A binder for this site has to cover exposed aromatic and aliphatic side chains while also satisfying the polar groups among them, including acidic side chains and the backbone of a strand. The target was a response regulator from the DPANN group of archaea, possibly a single domain of it, and the binder was a 113-residue nanobody. None of these binders was made or assayed, so all structures and effects on binding are predictions.

Target sequence: MDEKGKILVAIVGSHVDTVTEISNYLETHGFKTVWAYLGNEAVPLCQSTHPDLIIMDVVMSGMGGFEVAKILPNQKFLFMTAMDELENKASTFRNSIGLIKKPIDFEELESKIKKHFKIPMKSIA

Starting nanobody: DVQLQASGGGSVQAGGSLRLSCVASQNISDLLAMGWYRQVPGSQRERVALIHFDRIYYAGSVEGRFTISRDNAKNSIYLQMNNLKPEDSAVYYCRAQYGGSYWGQGTQVTVSS

This is the structural model for those sequences.
């Protein structure tokens, strides 16, 4: 969380366009973002930026998202993957807030993040 | 916070060249990422060129024509834009990643046929 009260979300995924889309969406919806494209970049990213949540691609070449979550047990994760069968494994992590299926539904993504941080979706609707 | 000052925009005929500059308020060797995005009215900002850690990424539409570089001594990155096309016309923004994501003010690039 930065000093202006905005929640900082890190996005780690191997598909540059997907990372850019998530970053753009979140920044227009009241969040700050940082990002990385390789799983092994997640550790230095967290150490230098202290994000409130990482949206983490599970399946990446090299270090995968579950391996990163084991290395960073105090960091909160929202996993993302195209593979439905990984939801049960994601739920075994105490530092996981869930899993979101690709292709990303941005309203679902925003809802999961705001529910975790107890932020209202709308004040009047 | 990181403050970013972009410059070097302007008007040029198709086939011409421009060089954009972005100066950062802190040592750019400490930034996790720094690069260029562009936006036309009614669209989202799109990535043009990015130095992320030690890797360089380009949009497919500019690859081979644009070159990003950095000069740590001047705390600056540059975008050399060659063989410019009318579809390159946009507001160009510098962006940096350090404890968050930060944007510079835009600089207009206009390419006429």
């Amino acid at each position: 969380m930065d000093e202006k009260g905005k929640i900082l979300v890190a996005i780690v995924g191997s598909h540059v366009d997907t990372v850019t889309e998530i970053s753009n969406y979140l920044e227009t919806h009241g969040f700050k973002t940082v990002w990385a494209y390789l799983g092994n970049e997640a550790v230095p990213l967290c150490q230098s930026t202290h994000p409130d949540l990482i949206i983490m691609d599970v399946v990446m070449s090299g270090m995968g998202g579950f391996e990163v979550a084991k290395i960073l047990p105090n960091q909160k994760f929202l996993f993302m993957t195209a593979m439905d069968e990984l939801e049960n494994k994601a739920s075994t992590f105490r530092n996981s807030i869930g899993l979101i299926k690709k292709p990303i539904d941005f309203e679902e993504l925003e809802s999961k993040i705001k529910k975790h941080f107890k932020i209202p979706m709308k004040s009047i609707a | 916070d990181v403050q970013l000052q972009a410059s070097g925009g302007g008007s040029v005929q198709a086939g011409g060249s421009l060089r954009l500059s972005c100066v950062a308020s802190q040592n750019i060797s400490d930034l996790l990422a720094m690069g260029w995005y562009r936006q036309v009215p009614g669209s989202q900002r799109e990535r043009v060129a990015l130095i992320h850690f030690d890797r360089i990424y380009y949009a497919g539409s500019v690859e081979g024509r644009f070159t990003i570089s950095r000069d740590n001594a001047k705390n600056s990155i540059y975008l050399q834009m060659n063989n410019l096309k009318p579809e390159d016309s946009a507001v160009y923004y510098c962006r940096a990643q350090y404890g968050g994501s930060y944007w510079g003010q835009g600089t207009q690039v206009t390419v006429s046929s």

Numbering runs sequentially along each chain and follows no antibody scheme. At the start, the binder's CDR2 lay across target W35 and Y37 and reached the helix bearing E41 and P44. CDR3 met W35 from the side of target S23 and E27, while the framework touched target V16 and N24. Each design made one change to the incumbent, the best design up to that point.

## Design 1: H52M

With H52M in CDR2, the modelled interface deteriorated. The histidine had hydrogen-bonded to the backbone of target W35 and rested against W35, A36 and Y37. The methionine variant could not be placed reliably. Methionine has no hydrogen-bond donor in its side chain, so it probably could not replace that anchor.

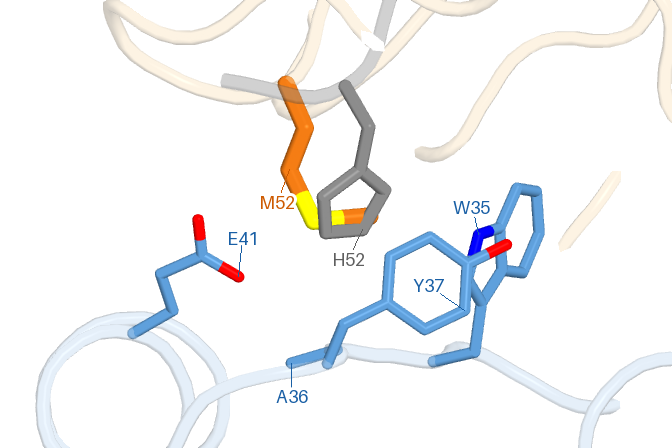
H52M near target W35, A36, Y37 and E41, with the old side chain gray, the new one orange and target residues blue. Only one of the repeated predictions is pictured each time, with dashes for its possible hydrogen bonds; only those that persist from model to model count as bonds in the text.

## Design 2: L50F

The modelled interface deteriorated when CDR2 took the change L50F. Leucine had sat against target W35 and Y37, whereas phenylalanine left the binder's position uncertain. An aromatic ring might seem a natural partner for these residues, but it may have been too bulky and rigid for the space.

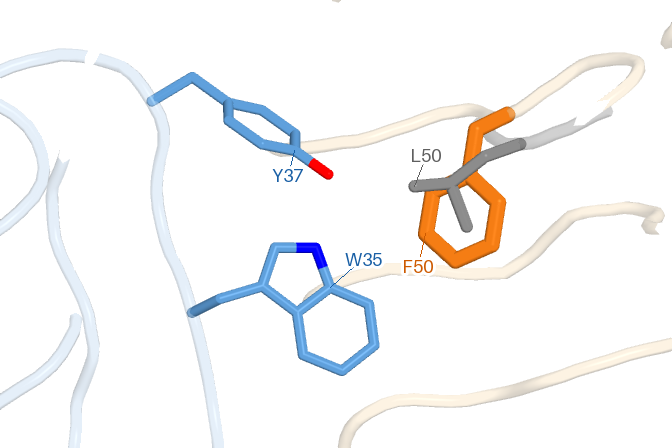
L50F beside target W35 and Y37.

## Design 3: H52Y

H52Y left the modelled interface about level. Tyrosine gave up the histidine's contacts with target W35 but still met A36 and Y37, and it hydrogen-bonded to the Y37 backbone and to E41. Binder L50 also lost touch with W35. The gains and losses apparently balanced, and the starting design remained the incumbent.

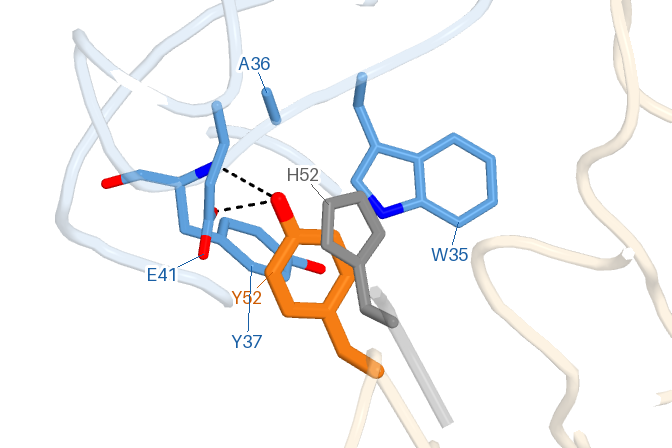
H52Y with target W35, A36, Y37 and E41.

## Design 4: F53W

Enlarging a CDR2 ring through F53W made no appreciable difference to the modelled interface. Phenylalanine and tryptophan both leaned on target E41 and P44. The larger ring found no new partner, which may be why it added nothing, and it was not kept.

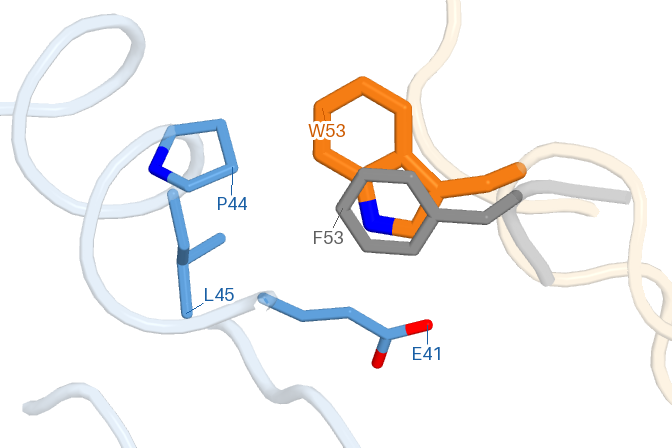
F53W near target E41, P44 and L45.

## Design 5: G100N

G100N, in CDR3, caused the modelled interface to deteriorate. Glycine had only grazed target L8, K32, T33 and V34, and the asparagine variant gave no dependable binding arrangement. Such faint starting contacts did not explain the setback.

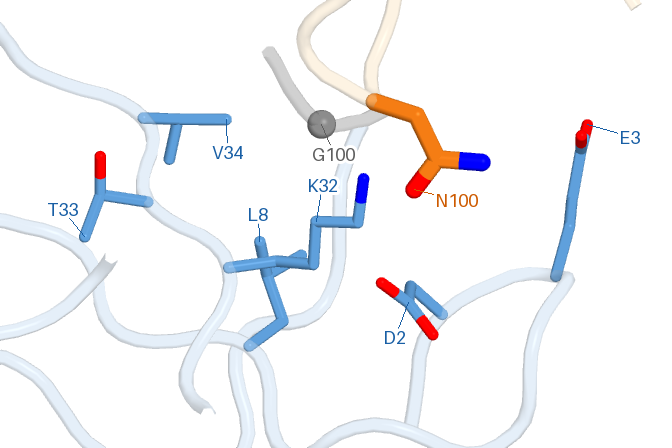
G100N among target D2, E3, L8, K32, T33 and V34.

## Design 6: L50Y

After L50Y, the modelled interface deteriorated. The leucine's fit against target W35 and Y37 gave way to a complex that could not be modelled with confidence. Tyrosine fared like phenylalanine despite its hydroxyl, suggesting that the ring itself was the obstacle.

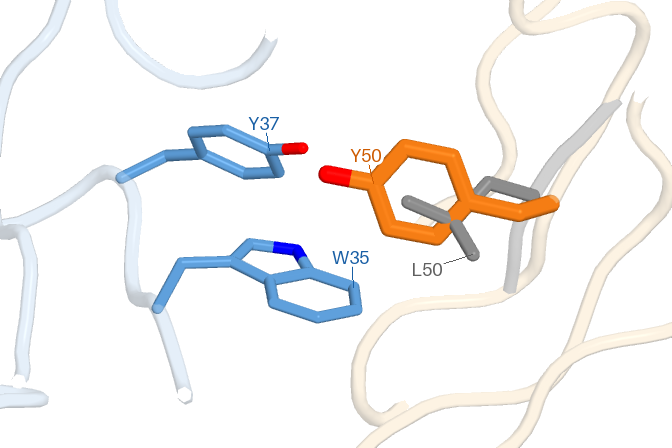
L50Y, laid onto the earlier design's pose, beside target W35 and Y37.

## Design 7: S101D

The CDR3 change S101D made the modelled interface deteriorate. Serine had lain at the fringe of target E27 and the stretch from K32 to W35, while aspartate yielded no trustworthy placement. Repulsion from E27 was a plausible cause, even with the positive K32 nearby.

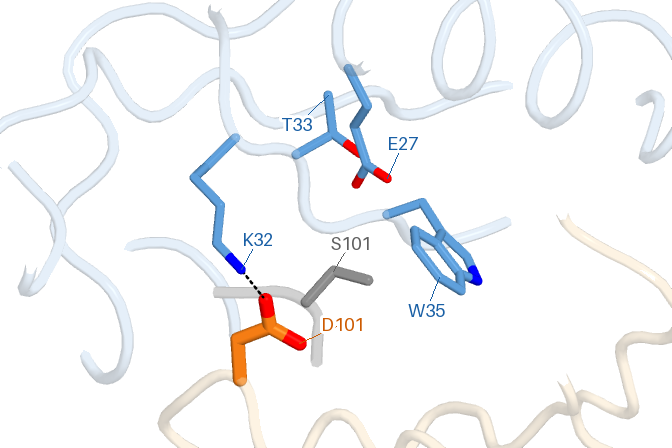
S101D near target E27, K32, T33 and W35.

## Design 8: L32Y

With L32Y in CDR1, the modelled interface improved. Leucine had only brushed target L45, S48 and T49, but tyrosine settled against L45 and hydrogen-bonded to S48. Its reach and polar tip seemed to suit a helix that offers a hydrophobic side chain close to a hydroxyl. This design became the incumbent.

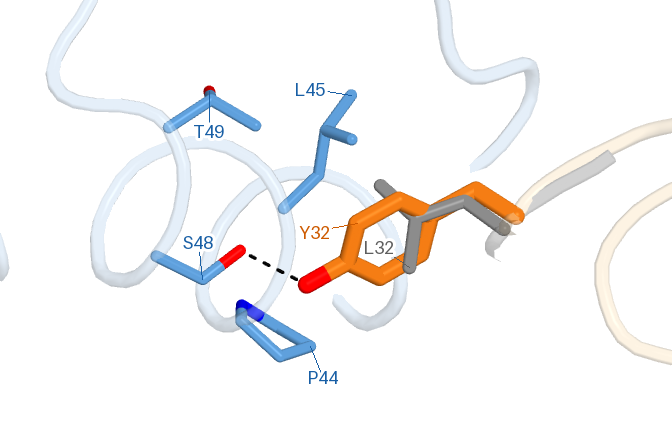
L32Y with target P44, L45, S48 and T49.

## Design 9: H52Y

H52Y was tried again, now alongside binder Y32, and the modelled interface deteriorated sharply. The histidine's bond to the target W35 backbone and its contacts along W35, A36 and Y37 were exchanged for an unresolved binding mode. Only L32Y separated this design from design 3, so the two tyrosines may have competed for room or required incompatible binder positions.

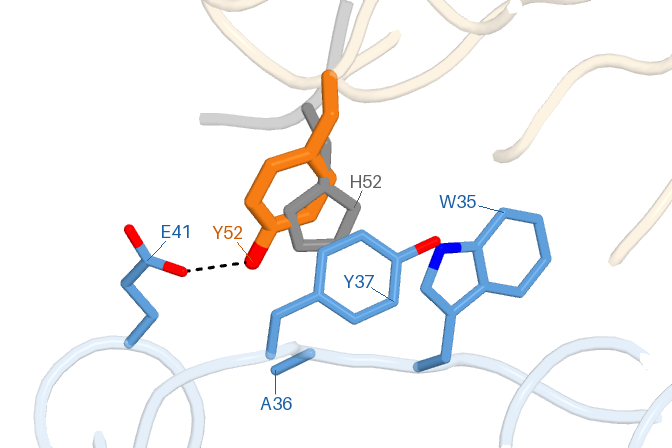
H52Y beside target W35, A36, Y37 and E41.

## Design 10: L50Q

The modelled interface improved on introducing L50Q. Glutamine kept the leucine's contact with target W35 and Y37 and added hydrogen bonds to both, while binder S101 came to rest against W35. Tryptophan and tyrosine carry polar groups as well as rings, and a slender, flexible amide could probably reach those groups without crowding. The change joined L32Y in the incumbent.

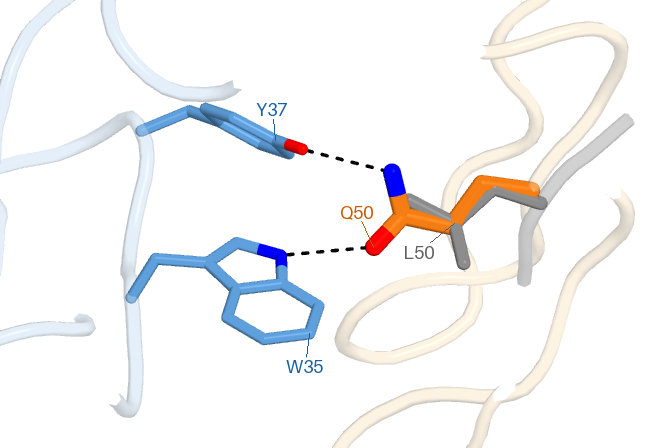
L50Q with target W35 and Y37.

## Design 11: A33G

Removing a CDR1 methyl group through A33G improved the modelled interface. Alanine had just skimmed target W35, and glycine made no lasting contact. Binder Q50 even lost its hydrogen bond and packing with W35, so the contacts did not account for the gain. Extra room or backbone freedom next to binder Y32 may have helped. The incumbent now carried L32Y, A33G and L50Q.

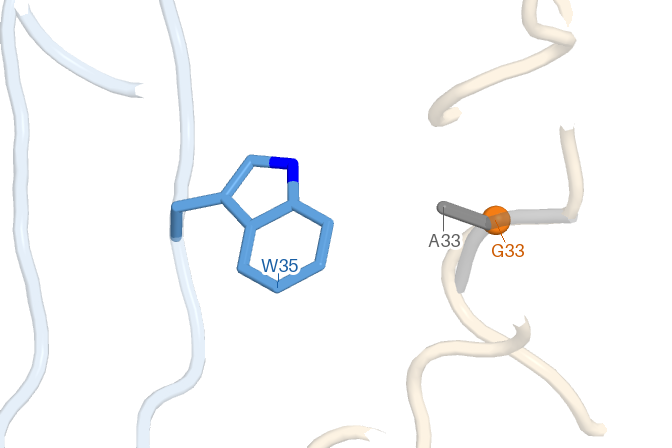
A33G near target W35.

## Design 12: H52Y

On this new incumbent, H52Y again made the modelled interface deteriorate severely. Histidine had still held the target W35 backbone and lain along W35, A36 and Y37, whereas tyrosine produced no credible arrangement. Neither L50Q nor A33G had restored the earlier tolerance, consistent with a continuing conflict with binder Y32.

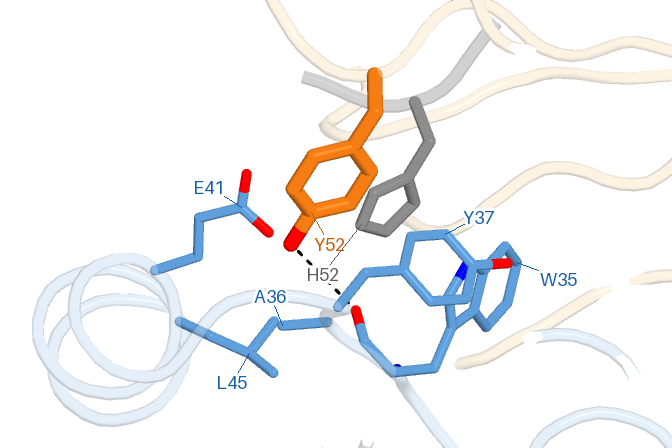
H52Y among target W35, A36, Y37, E41 and L45.

## Design 13: F53L

F53L led the modelled interface to deteriorate. By this stage the phenylalanine's only steady partner was target E41, and leucine touched the same residue. The difference presumably lay in the quality of the fit, with a flat ring covering the glutamate's carbon chain better than a smaller, branched group.

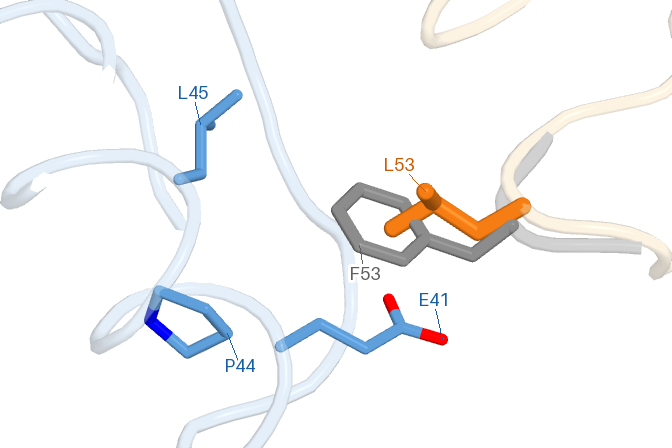
F53L near target E41, P44 and L45.

## Design 14: G100Y

The modelled interface held roughly steady with G100Y. Where glycine had made glancing contact with target L8 and the K32 to V34 stretch, tyrosine lay against E3 and K32. Contact with such flexible, charged side chains may have been worth little, and glycine stayed. The tolerance of tyrosine argued against size alone as the trouble with asparagine, although the incumbent had changed since then.

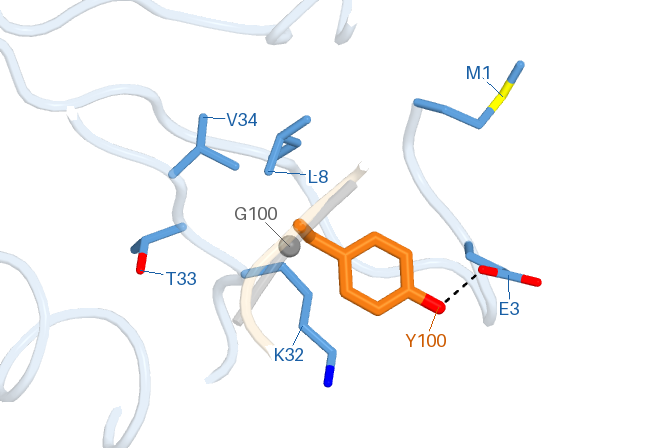
G100Y among target M1, E3, L8, K32, T33 and V34.

## Design 15: M34V

M34V, in CDR1, neither improved the modelled interface nor made it deteriorate to any clear degree. Neither side chain had a persistent contact with the target. This position usually points into a nanobody's core, which would fit the indifference, and methionine was retained.

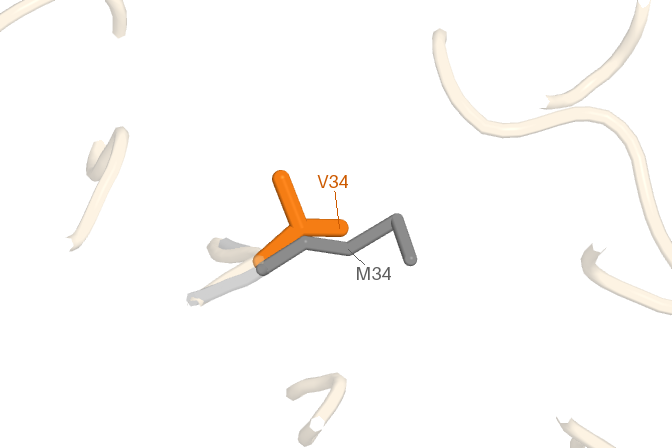
M34V, with no target residue close enough to be drawn.

## Design 16: Y57N

Under the CDR2 change Y57N, the modelled interface was much the same. Tyrosine had pressed against target V16 and Y37, which the shorter asparagine scarcely reached. The ring's packing therefore appeared dispensable, but removing it offered no advantage and the incumbent stood.

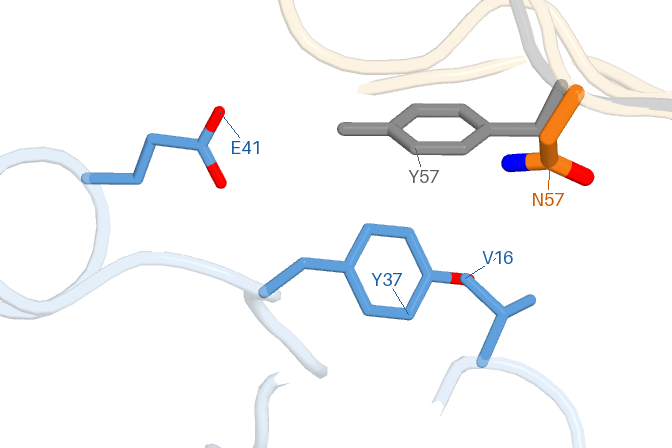
Y57N near target V16, Y37 and E41.

## Design 17: Y57K

With Y57K, the modelled interface deteriorated greatly. Lysine kept the tyrosine's contact with target V16 and lost the one with Y37. Since asparagine had given up most of that packing harmlessly, the likelier problem was the positive charge, perhaps poorly solvated or too close to binder arginines such as R55.

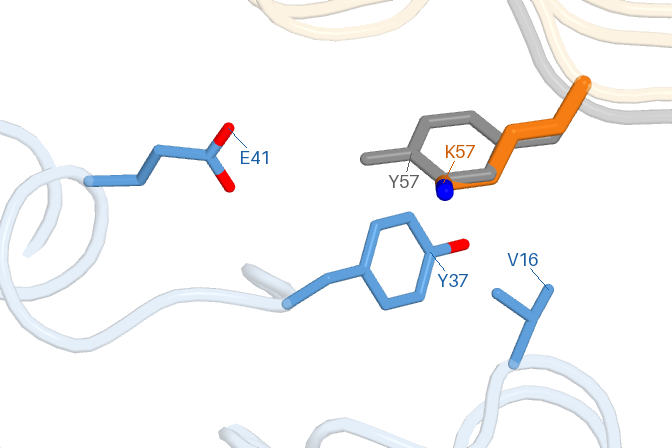
Y57K beside target V16, Y37 and E41.

## Design 18: F53I

A large deterioration of the modelled interface followed F53I. Isoleucine touched target E41 as phenylalanine had, but a salt bridge that the incumbent made between binder R55 and E41 disappeared. Branching close to the backbone may have disturbed the CDR2 turn, adding to the cost of losing the ring already suggested by leucine.

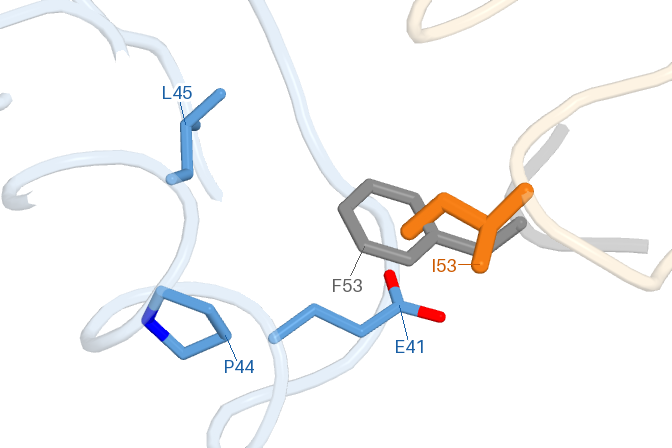
F53I with target E41, P44 and L45.

## Design 19: G99L

G99L, in CDR3, left the modelled interface essentially unchanged. Glycine had been loosely adjacent to target L8, K32, V34 and T49, and leucine made firmer contact with T49. Binder R55 lost its salt bridge to target E41 here too. The new packing may have offset that loss, or the bridge may have mattered little, so its absence alone was a doubtful explanation for F53I. The change was not adopted.

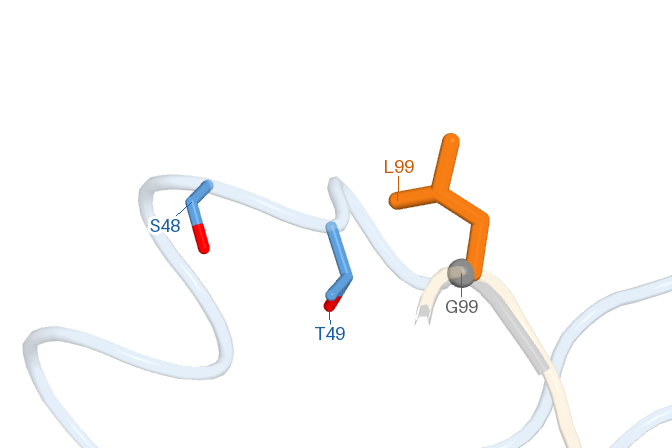
G99L near target S48 and T49.

## The resulting complex

The best design overall was design 11, carrying L32Y, A33G and L50Q. Its modelled interface was greatly improved over the start and was predicted with confidence.

Final nanobody: DVQLQASGGGSVQAGGSLRLSCVASQNISDLYGMGWYRQVPGSQRERVAQIHFDRIYYAGSVEGRFTISRDNAKNSIYLQMNNLKPEDSAVYYCRAQYGGSYWGQGTQVTVSS

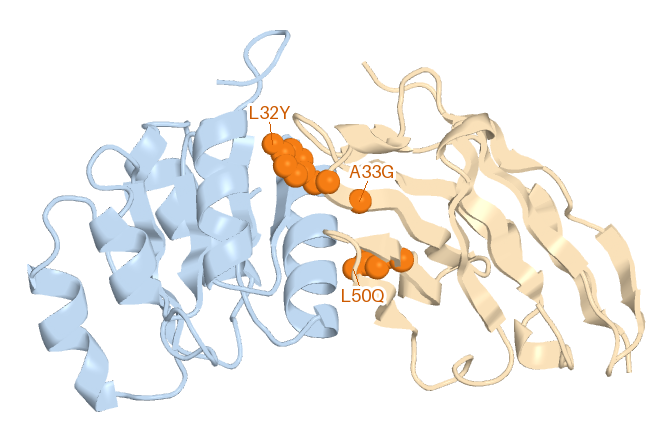
The whole final complex, with the target pale blue, the binder pale orange and the side chains that differ from the start as orange spheres.

## What the predictions favored

The predictions favored a binder centered on target W35 and Y37. Binder H52 and Q97 both hydrogen-bonded to the W35 backbone, and histidine was the only residue tried at 52 that worked alongside binder Y32. Position 50 did best with a slim, polar glutamine, which ended up bonded to target Y37. Along the neighboring target helix, the preferences were tyrosine at binder 32 for L45 and S48, glycine next to it at 33, and an aromatic ring at 53 against E41.

Polar contacts surrounded this center. Binder R47, R55 and R95 formed salt bridges with target D17, E41 and E27 respectively, R95 also bonded to target S23, and the backbone of binder R45 bonded to target N24. These arginines and Q97 were never varied, so their importance was inferred from structure alone. Binder S101 offered a small, neutral hydroxyl to target E27 and paired its backbone with that of T33. Binder D1 lay near the like-charged target E3, a possible liability that went unexplored.

The changes to avoid, according to the models, were phenylalanine or tyrosine at binder 50, methionine at 52, tyrosine at 52 together with Y32, leucine and especially isoleucine at 53, lysine at 57, asparagine at 100 and aspartate at 101. Valine at 34, asparagine at 57, leucine at 99 and tyrosine at 100 were tolerated without predicted benefit. Overall, the predictions favored side chains that combined a close fit with a well-placed hydrogen bond, and gave no reward for bulk alone.